# Reshaping a minibinder against a DUF29 protein

The target is a DUF29 domain-containing protein from Cyanophyceae.

Target sequence: MQSLKKVNLKDLYNEDYLAWYEVTLEQIKRKNITDLDLDSLKEVLENLVRDIKRSGESYLKQIIIHLLLIEYWDSEKINHRHWAAEITNFRDELETDMTNNLRKHLEKERENIYKKSVKYVLIKTGLNKKIFPNQCPYTLVQLLDDNWFPHNIDLTKFYP

Starting binder: MRPLTFAEYVAEFLEQRRRGGDDEDDDEFFREFLGAERAYIREQLREFRPLLREIFREFFGIDID

A model of the two together, with the target as the first chain:
Amino acid sequence: MQSLKKVNLKDLYNEDYLAWYEVTLEQIKRKNITDLDLDSLKEVLENLVRDIKRSGESYLKQIIIHLLLIEYWDSEKINHRHWAAEITNFRDELETDMTNNLRKHLEKERENIYKKSVKYVLIKTGLNKKIFPNQCPYTLVQLLDDNWFPHNIDLTKFYP
Amino acid sequence: MRPLTFAEYVAEFLEQRRRGGDDEDDDEFFREFLGAERAYIREQLREFRPLLREIFREFFGIDID
């Protein structure tokens, strides 16, 4: 039973998050486990983890999309330098926040992210679905390697 | 009021971009969107960090930054 006349901490979490946060922090500092709002703490942690994973997936998807454009959309070779620059940027951003747990998650999701990437590329380009491999042709190591690009790019032109 | 969810943060970002009259290509949109997403996540981690620090110290005996 909570204190008399007091709002339940779960209700406080939804009504006044700053107040909930300050009460929760004080409970932890005082080692007051009995009154700790574990359900709301769990929700905050789950949301953070979900957001981190979604962000990583979105970056990997952009890397895959641009690699597919470079490798399979040959009629647009004038754009290959632009797409290589985008890949470099997304790789740098993803590496900044990379952890062992995120890497494991991205490996687990790599094929699903590839399938979504192909859907986007098909809509963007109008290319025939049959030219794209059924499974992701890129390993996670290749996807995250700043120095790796498909064979149809001359890397010497990016690093004079 | 509780902190914005990711979906609410995204809605505010899209509203600001719409007001700016931006019609740039897909690549610039995704750079801005993903950058805003990362900034949102970093802010959430920074705000929650004192709670995480006390939890690890109290229950696991570990100091974290």

All structures and binding effects described here were predicted by computation, and none was measured.

## The binder's second helix

The first step was Leu45Tyr, in the binder's second helix. The starting design could not be placed reliably on the target, so Leu45 had no known partners. In a word, the prediction was neutral. The larger aromatic side chain left the placement just as uncertain.

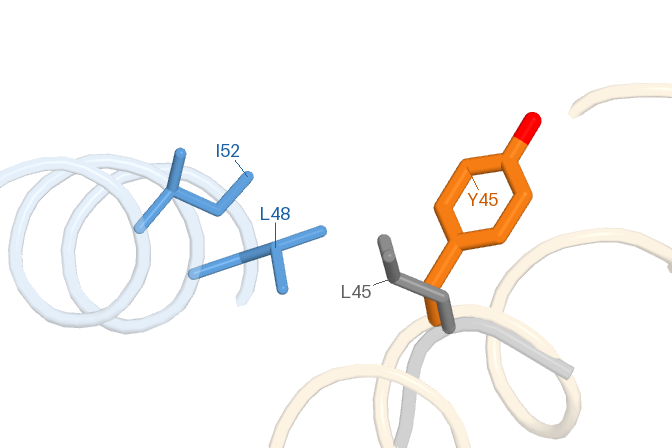
Leu45Tyr near target Leu48 and Ile52, with the old side chain gray, the new one orange and target residues blue. These views use one predicted model apiece and draw its polar contacts as dashes; the text counts only contacts that most of the models share.

Gly35Ala added a methyl group in the same helix, again where contacts were unknown. It left the predicted hold on the target as it was. Alanine generally stabilizes helices better than glycine, but no dependable binding mode emerged.

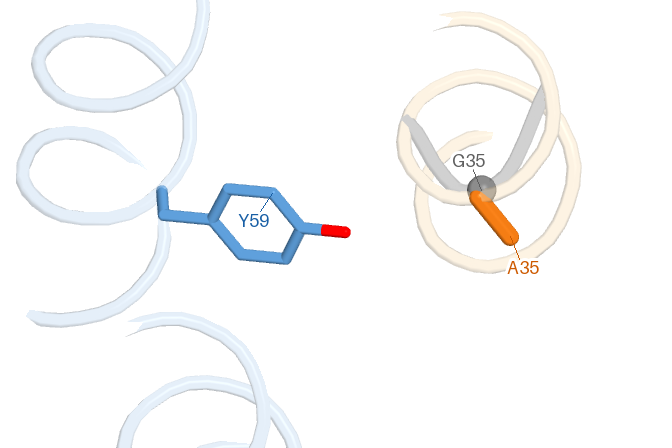
Gly35Ala with target Tyr59.

Glu37Leu/Arg38Lys/Phe59Leu changed three more residues with no assignable partners, removing an acid, exchanging a base and shrinking an aromatic. The modelled interaction was undermined. With neither complex well defined, contacts could not explain why.

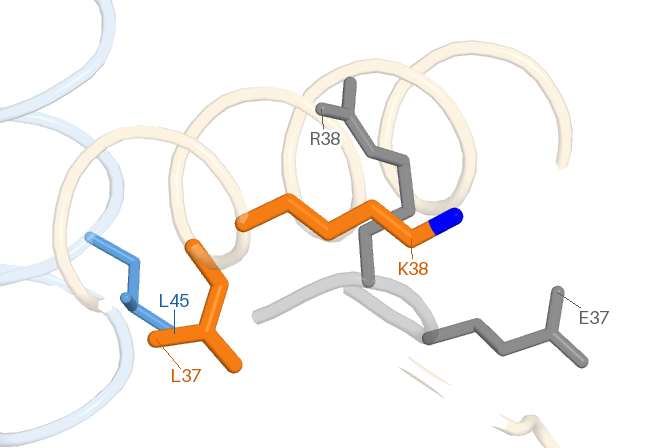
Arg38Lys and Glu37Leu with target Leu45, the old binder laid onto the new pose.

Leu34Asn/Gln44Trp made one position polar and another bulky, both without established contacts. This variant was predicted to bind less strongly than the running best, still the starting design. Its position on the target remained unresolved, and so did the cause.

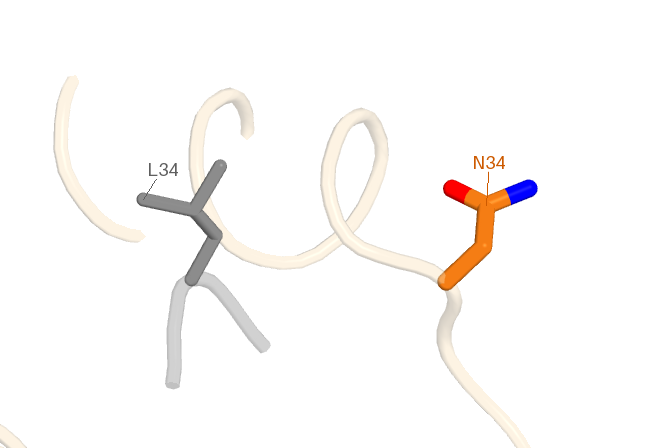
Leu34Asn, the old binder laid onto the new pose, with no target residue close enough to draw.

## Around target Tyr17 and Tyr21

Next came Phe48His/Glu54Ala, at two second-helix residues whose partners were likewise unknown. The prediction: a better binder, which became the running best. The complex now had a credible geometry. Binder His48 hydrogen-bonded to target Tyr17 and rested against Tyr17, Tyr21, Val44 and Leu48, while binder Ala54 met target Ile28. Histidine offers a flat ring with polar nitrogens, and alanine avoids putting a charge beside a hydrophobic residue. Either or both may have helped.

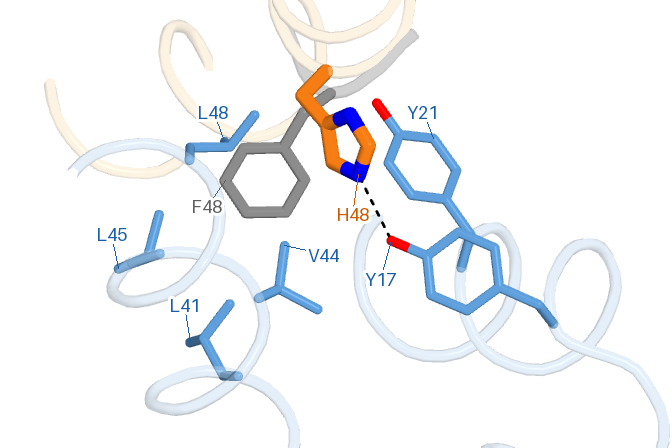
Phe48His among target Tyr17, Tyr21, Leu41, Val44, Leu45 and Leu48.

Arg42Tyr/His48Phe replaced the binder arginine that formed a salt bridge with target Asp97 and the histidine bonded to target Tyr17. The predicted result, summed up, was far worse. The binder no longer had a trustworthy placement. Tyrosine cannot supply the positive charge, nor phenylalanine the hydrogen bond, so both losses were plausible causes, though this step could not separate them.

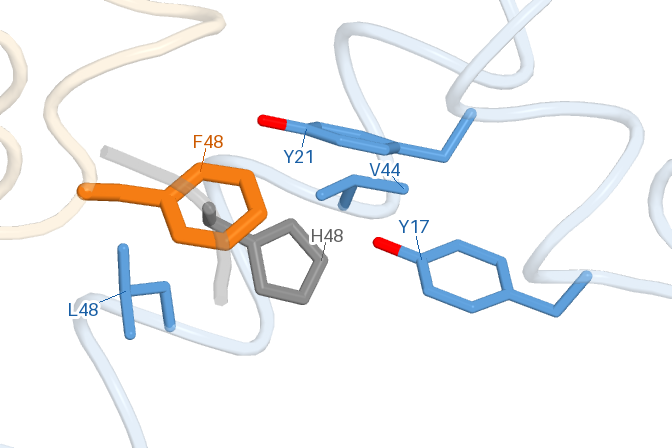
His48Phe with target Tyr17, Tyr21, Val44 and Leu48.

Glu47Phe altered a binder residue whose only contact was a backbone hydrogen bond with target Tyr21. It tightened the predicted hold and was carried forward. Phe47 kept that bond and added packing against target Tyr17, Leu18 and Tyr21, although binder Asp27 lost touch with target Glu86. As a single mutation, it gave a clear lesson: this aromatic and aliphatic patch preferred a ring to an acid, probably because the ring buried more nonpolar surface.

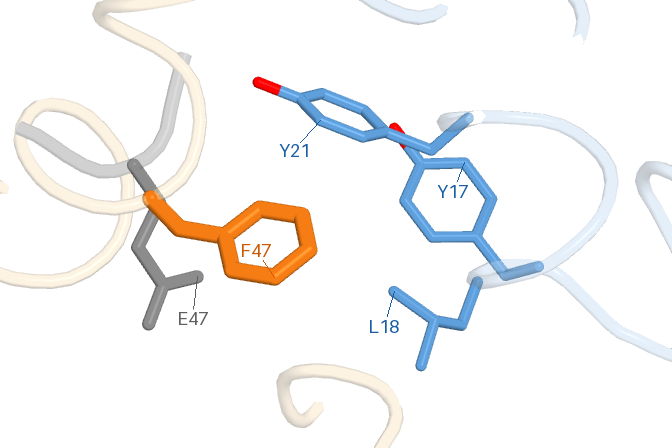
Glu47Phe beside target Tyr17, Leu18 and Tyr21.

Met1Gln/Phe6Tyr/Phe47Trp followed. Binder Met1, in the opening loop, had no lasting contact, Phe6 in the first helix leaned on target Arg54, and Phe47 covered the patch just described. The modelled interaction was reinforced, and all three mutations were kept. Gln1 stayed free, Tyr6 only grazed target Asp51, and Trp47 retained the partners of Phe47. The broader indole may have covered them more fully, but its share of the gain was not isolated.

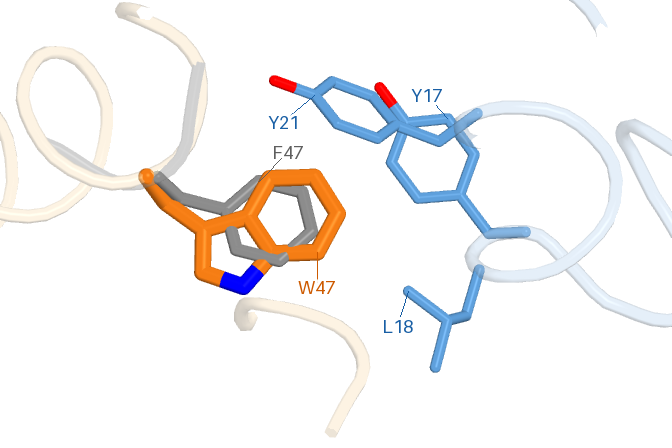
Phe47Trp against target Tyr17, Leu18 and Tyr21.

## The face bearing target Tyr59, Glu86 and Tyr120

Phe30Asn removed a ring, early in the binder's second helix, that lay against target Gln62 and Tyr120. The variant was predicted to bind about as strongly as the running best and was set aside. Asn30 touched only Gln62, and binder Leu52 slipped off target Leu48. Apparently the ring contributed little that a small polar side chain could not replace.

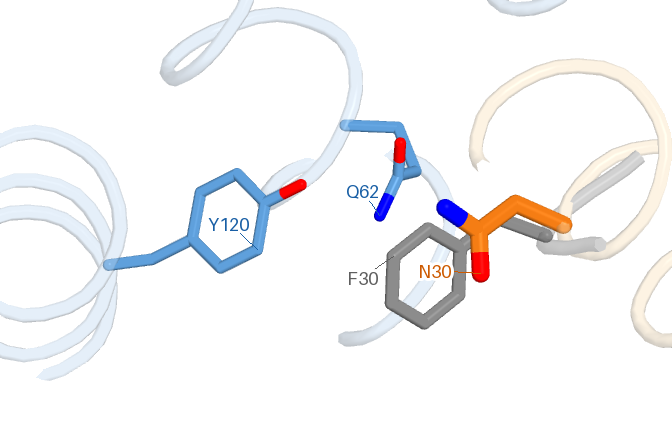
Phe30Asn with target Gln62 and Tyr120.

Arg31Lys/Arg38Lys exchanged two basic binder residues. Arg31 paired with target Glu86, while Arg38 lay on target Tyr59 and Glu93 and formed salt bridges with Glu93 and Asp97. The forecast: no change in binding, so the arginines stayed. The lysines preserved all these bridges, and Lys38 also hydrogen-bonded to the backbone of target Glu93. Positive charge seemed to matter more to this acidic surface than the group carrying it.

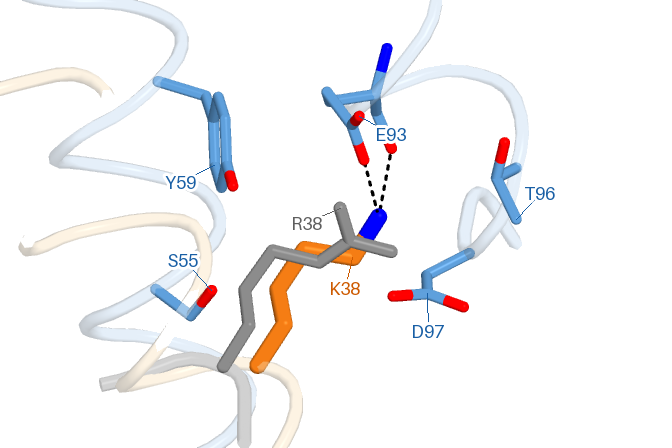
Arg38Lys among target Ser55, Tyr59, Glu93, Thr96 and Asp97.

Asp27Glu/Phe30Leu lengthened a binder acid that hydrogen-bonded to target His66 and sat close to the like charge of target Glu86. It also replaced the ring touching target Gln62 and Tyr120. In a word, the prediction was neutral, and neither mutation was kept. Glu27 bonded to target His82 instead, and Leu30 touched only Gln62. Binder Arg38 gained a bond to the backbone of target Glu93, but binder Asp26 lost its bond to target Tyr120 and binder Leu34 left target Ser58. Gains and losses may have cancelled.

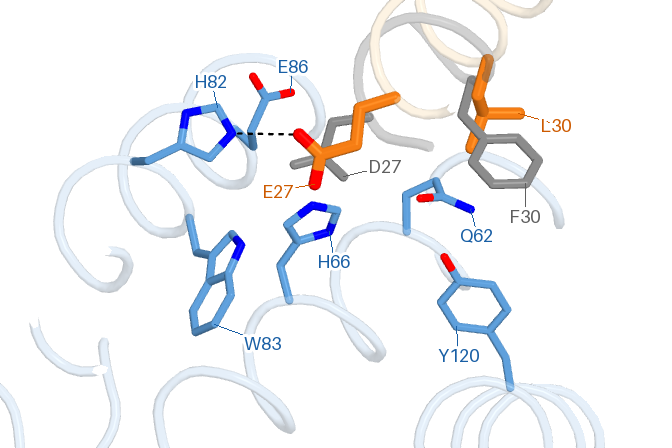
Asp27Glu and Phe30Leu with target Gln62, His66, His82, Trp83, Glu86 and Tyr120.

Phe30Asn/Leu34Val again replaced the ring on target Gln62 and Tyr120, and also shortened a binder leucine that touched target Ser58, Tyr59 and Phe90 and shared a backbone hydrogen bond with Tyr59. The pair tightened the predicted hold and became the running best.

Asn30 now hydrogen-bonded to target Tyr120, and Val34 contacted only Ser58 and Tyr59. Binder Asp27 left target His66 and the repulsive Glu86 for a salt bridge with Lys124. Binder Glu37 gained target Arg54 and Ser58, while binder Arg38 lost its bridge to target Glu93. Since Phe30Asn alone had been neutral, the gain probably needed valine, alone or together with asparagine. The smaller side chain may have let the helix settle differently.

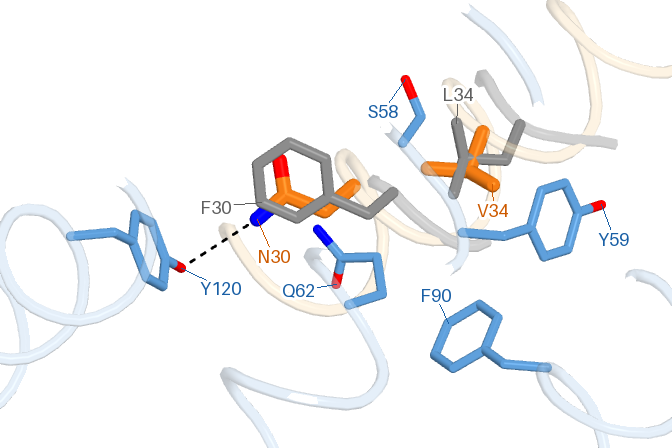
Leu34Val and Phe30Asn with target Ser58, Tyr59, Gln62, Phe90 and Tyr120.

## The binder's two ends and its first helix

Arg2Gln/Ile55His changed a binder loop residue resting on target Tyr17 and a second-helix residue nestled against target Ile28 and Leu45. The computed interaction was severely undermined, and the variant was dropped. It could not be positioned with any confidence. A polar ring would plausibly fit poorly against those two aliphatic side chains, although losing Arg2 may also have contributed.

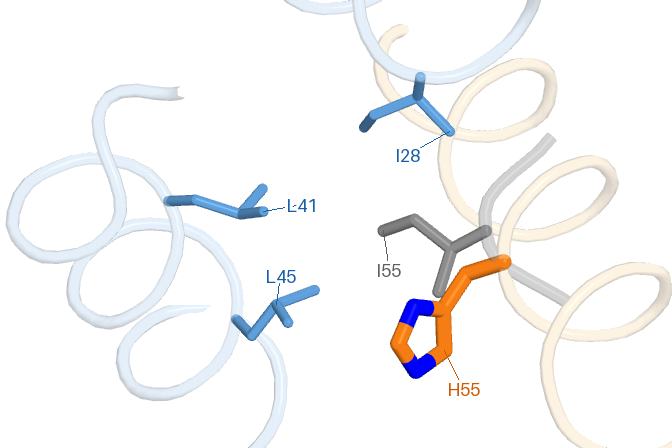
Ile55His with target Ile28, Leu41 and Leu45, the variant laid onto the earlier design's pose.

Phe59Leu, now tried alone, trimmed the binder residue covering target Ile28 and Ile33. The variant was expected to bind about as strongly as the running best, so Phe59 remained. Leu59 reached only Ile33, and binder Ile55 lost contact with target Leu45. This end of the interface seemed to tolerate a smaller hydrophobic residue.

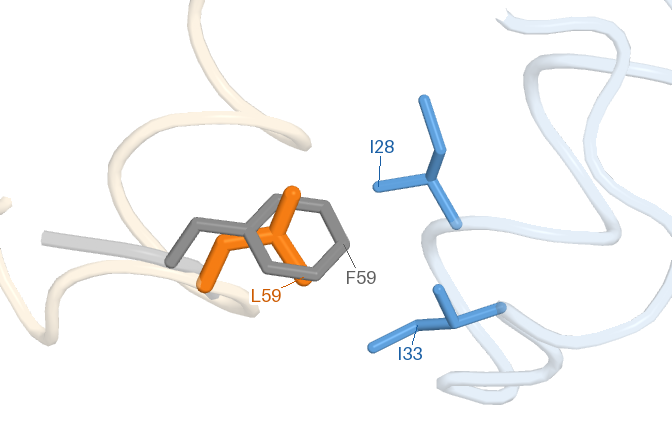
Phe59Leu beside target Ile28 and Ile33.

Glu12Gln neutralized a residue in the binder's first helix that had no persistent target partner. The prediction: no change in binding, and the mutation was not adopted. Gln12 made no regular contact either, which probably explains why the charge mattered so little.

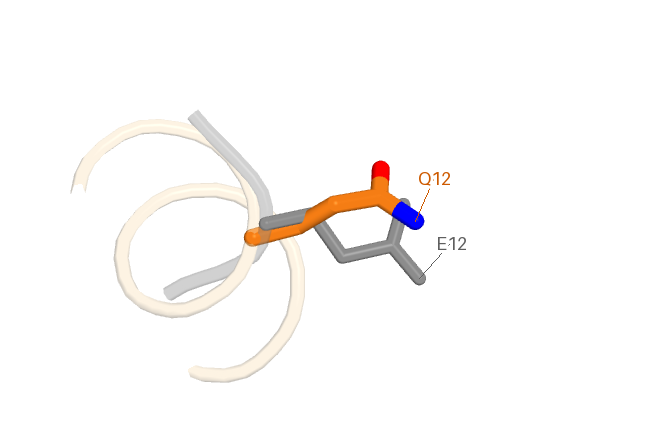
Glu12Gln, with no target residue near enough to draw.

## Along target Ile28, Ile52 and Arg54

Leu45Ser/Ala54Gln/Glu58Met altered three second-helix contacts. Binder Leu45 touched target Ile52, Ala54 touched Ile28, and Glu58 lay along Ile28, Lys29 and Lys31. Summed up, the predicted outcome was worse, and the set was discarded. Ser45 merely brushed target Leu48, Gln54 shifted to Leu25 and Lys29, and Met58 met Ile28, Lys31 and Ile33. Binder Leu51 also gained target Leu25. These new contacts may not have repaid the loss of leucine packing and of an acid near two lysines, but no single cause was established.

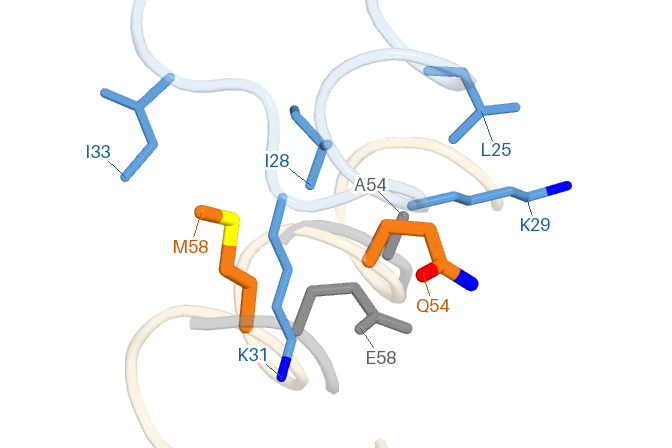
Glu58Met and Ala54Gln with target Leu25, Ile28, Lys29, Lys31 and Ile33.

In Tyr6Leu/Glu37Asp/Ile41Met, binder Tyr6 and Glu37 both lay against target Arg54 in the running best, and Glu37 hydrogen-bonded to target Ser58. Binder Ile41 fitted against target Leu48, Asp51 and Ile52. The mutations left the predicted hold far looser and were rejected. No reliable arrangement remained to inspect. Aspartate may have been too short, flexible methionine a poorer fit than branched isoleucine, or leucine a poor substitute for the ring.

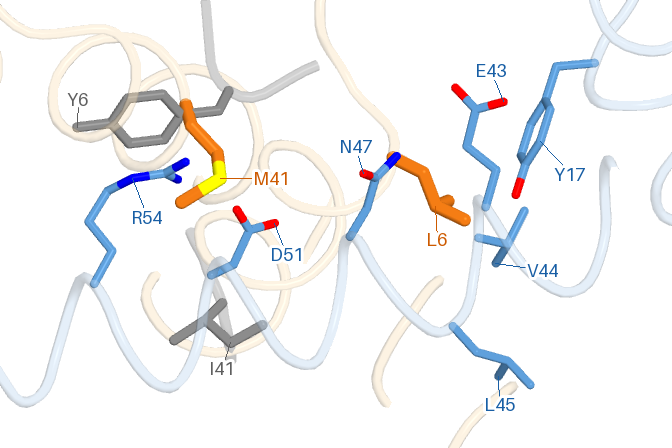
Ile41Met and Tyr6Leu with target residues including Tyr17, Val44, Asp51 and Arg54, the variant laid onto the earlier design's pose.

Tyr6Phe/Glu37Gln/Pro50Asp changed the same two binder neighbours of target Arg54, plus a second-helix proline that only skimmed target Tyr21 and Leu25. The modelled interaction was undermined, so these mutations were left behind. Phe6 still touched Arg54, whereas Gln37 kept the Ser58 bond but lost Arg54. Asp50 pressed on target Leu25, binder His48 lost target Leu48, and binder Ala54 lost target Ile28. Removing an acid beside an arginine, or adding one beside a leucine, could each have been costly.

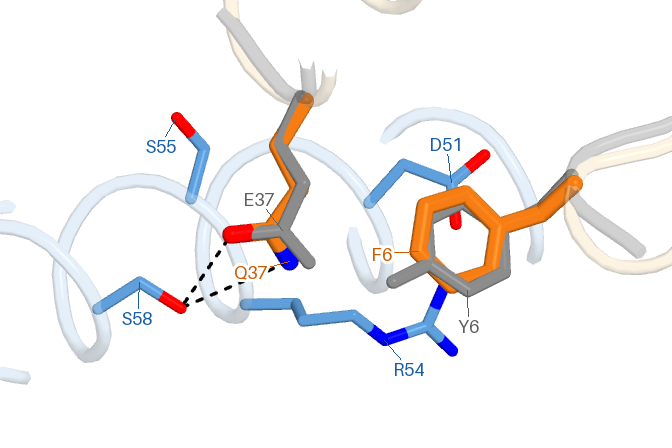
Glu37Gln and Tyr6Phe with target Asp51, Arg54, Ser55 and Ser58.

## The whole interface

The best design overall was the one reached with Phe30Asn/Leu34Val. Relative to the start it carried Met1Gln/Phe6Tyr/Phe30Asn/Leu34Val/Glu47Trp/Phe48His/Glu54Ala. It was predicted to bind far better, through a confidently modelled interface.

Final binder: QRPLTYAEYVAEFLEQRRRGGDDEDDDEFNREFVGAERAYIREQLRWHRPLLRAIFREFFGIDID

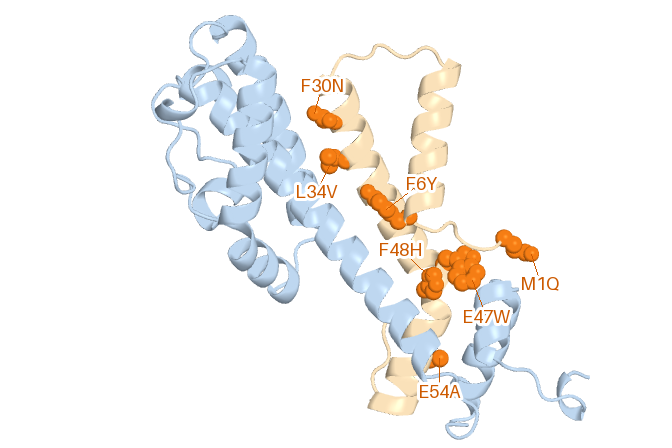
The final complex, with the target pale blue, the binder pale orange and side chains that differ from the start as orange spheres.

The predictions favored a long helix with hydrophobic contacts along one stretch and polar pairings along the other. The clearest single preference was an aromatic at binder position 47, over target Tyr17, Leu18 and Tyr21. Beside it, the favored designs had His48 bonded to target Tyr17. Binder Ile41, Leu45, Leu51, Leu52, Ile55 and Phe59 supplied nonpolar packing along target Tyr21, Ile28, Ile33, Leu41, Leu45, Leu48 and Ile52, with a small Ala54 against Ile28. Leucine also served at binder position 59.

On the polar stretch, the models favored positive charges at binder positions 31, 38 and 42, facing target Glu86 and Asp97, with lysine acceptable at 31 and 38. Binder Asp26 and Asp27 paired with target Lys124, and binder Glu37 met target Arg54 and Ser58. The compact binder pair Asn30 and Val34 suited target Tyr120, Ser58 and Tyr59.

The predictions argued against an acid at binder position 47. They also cautioned against polar residues at 45 or 55, giving up Arg42 or His48, and replacing Glu37 or Ile41, though those warnings all came from combined mutations.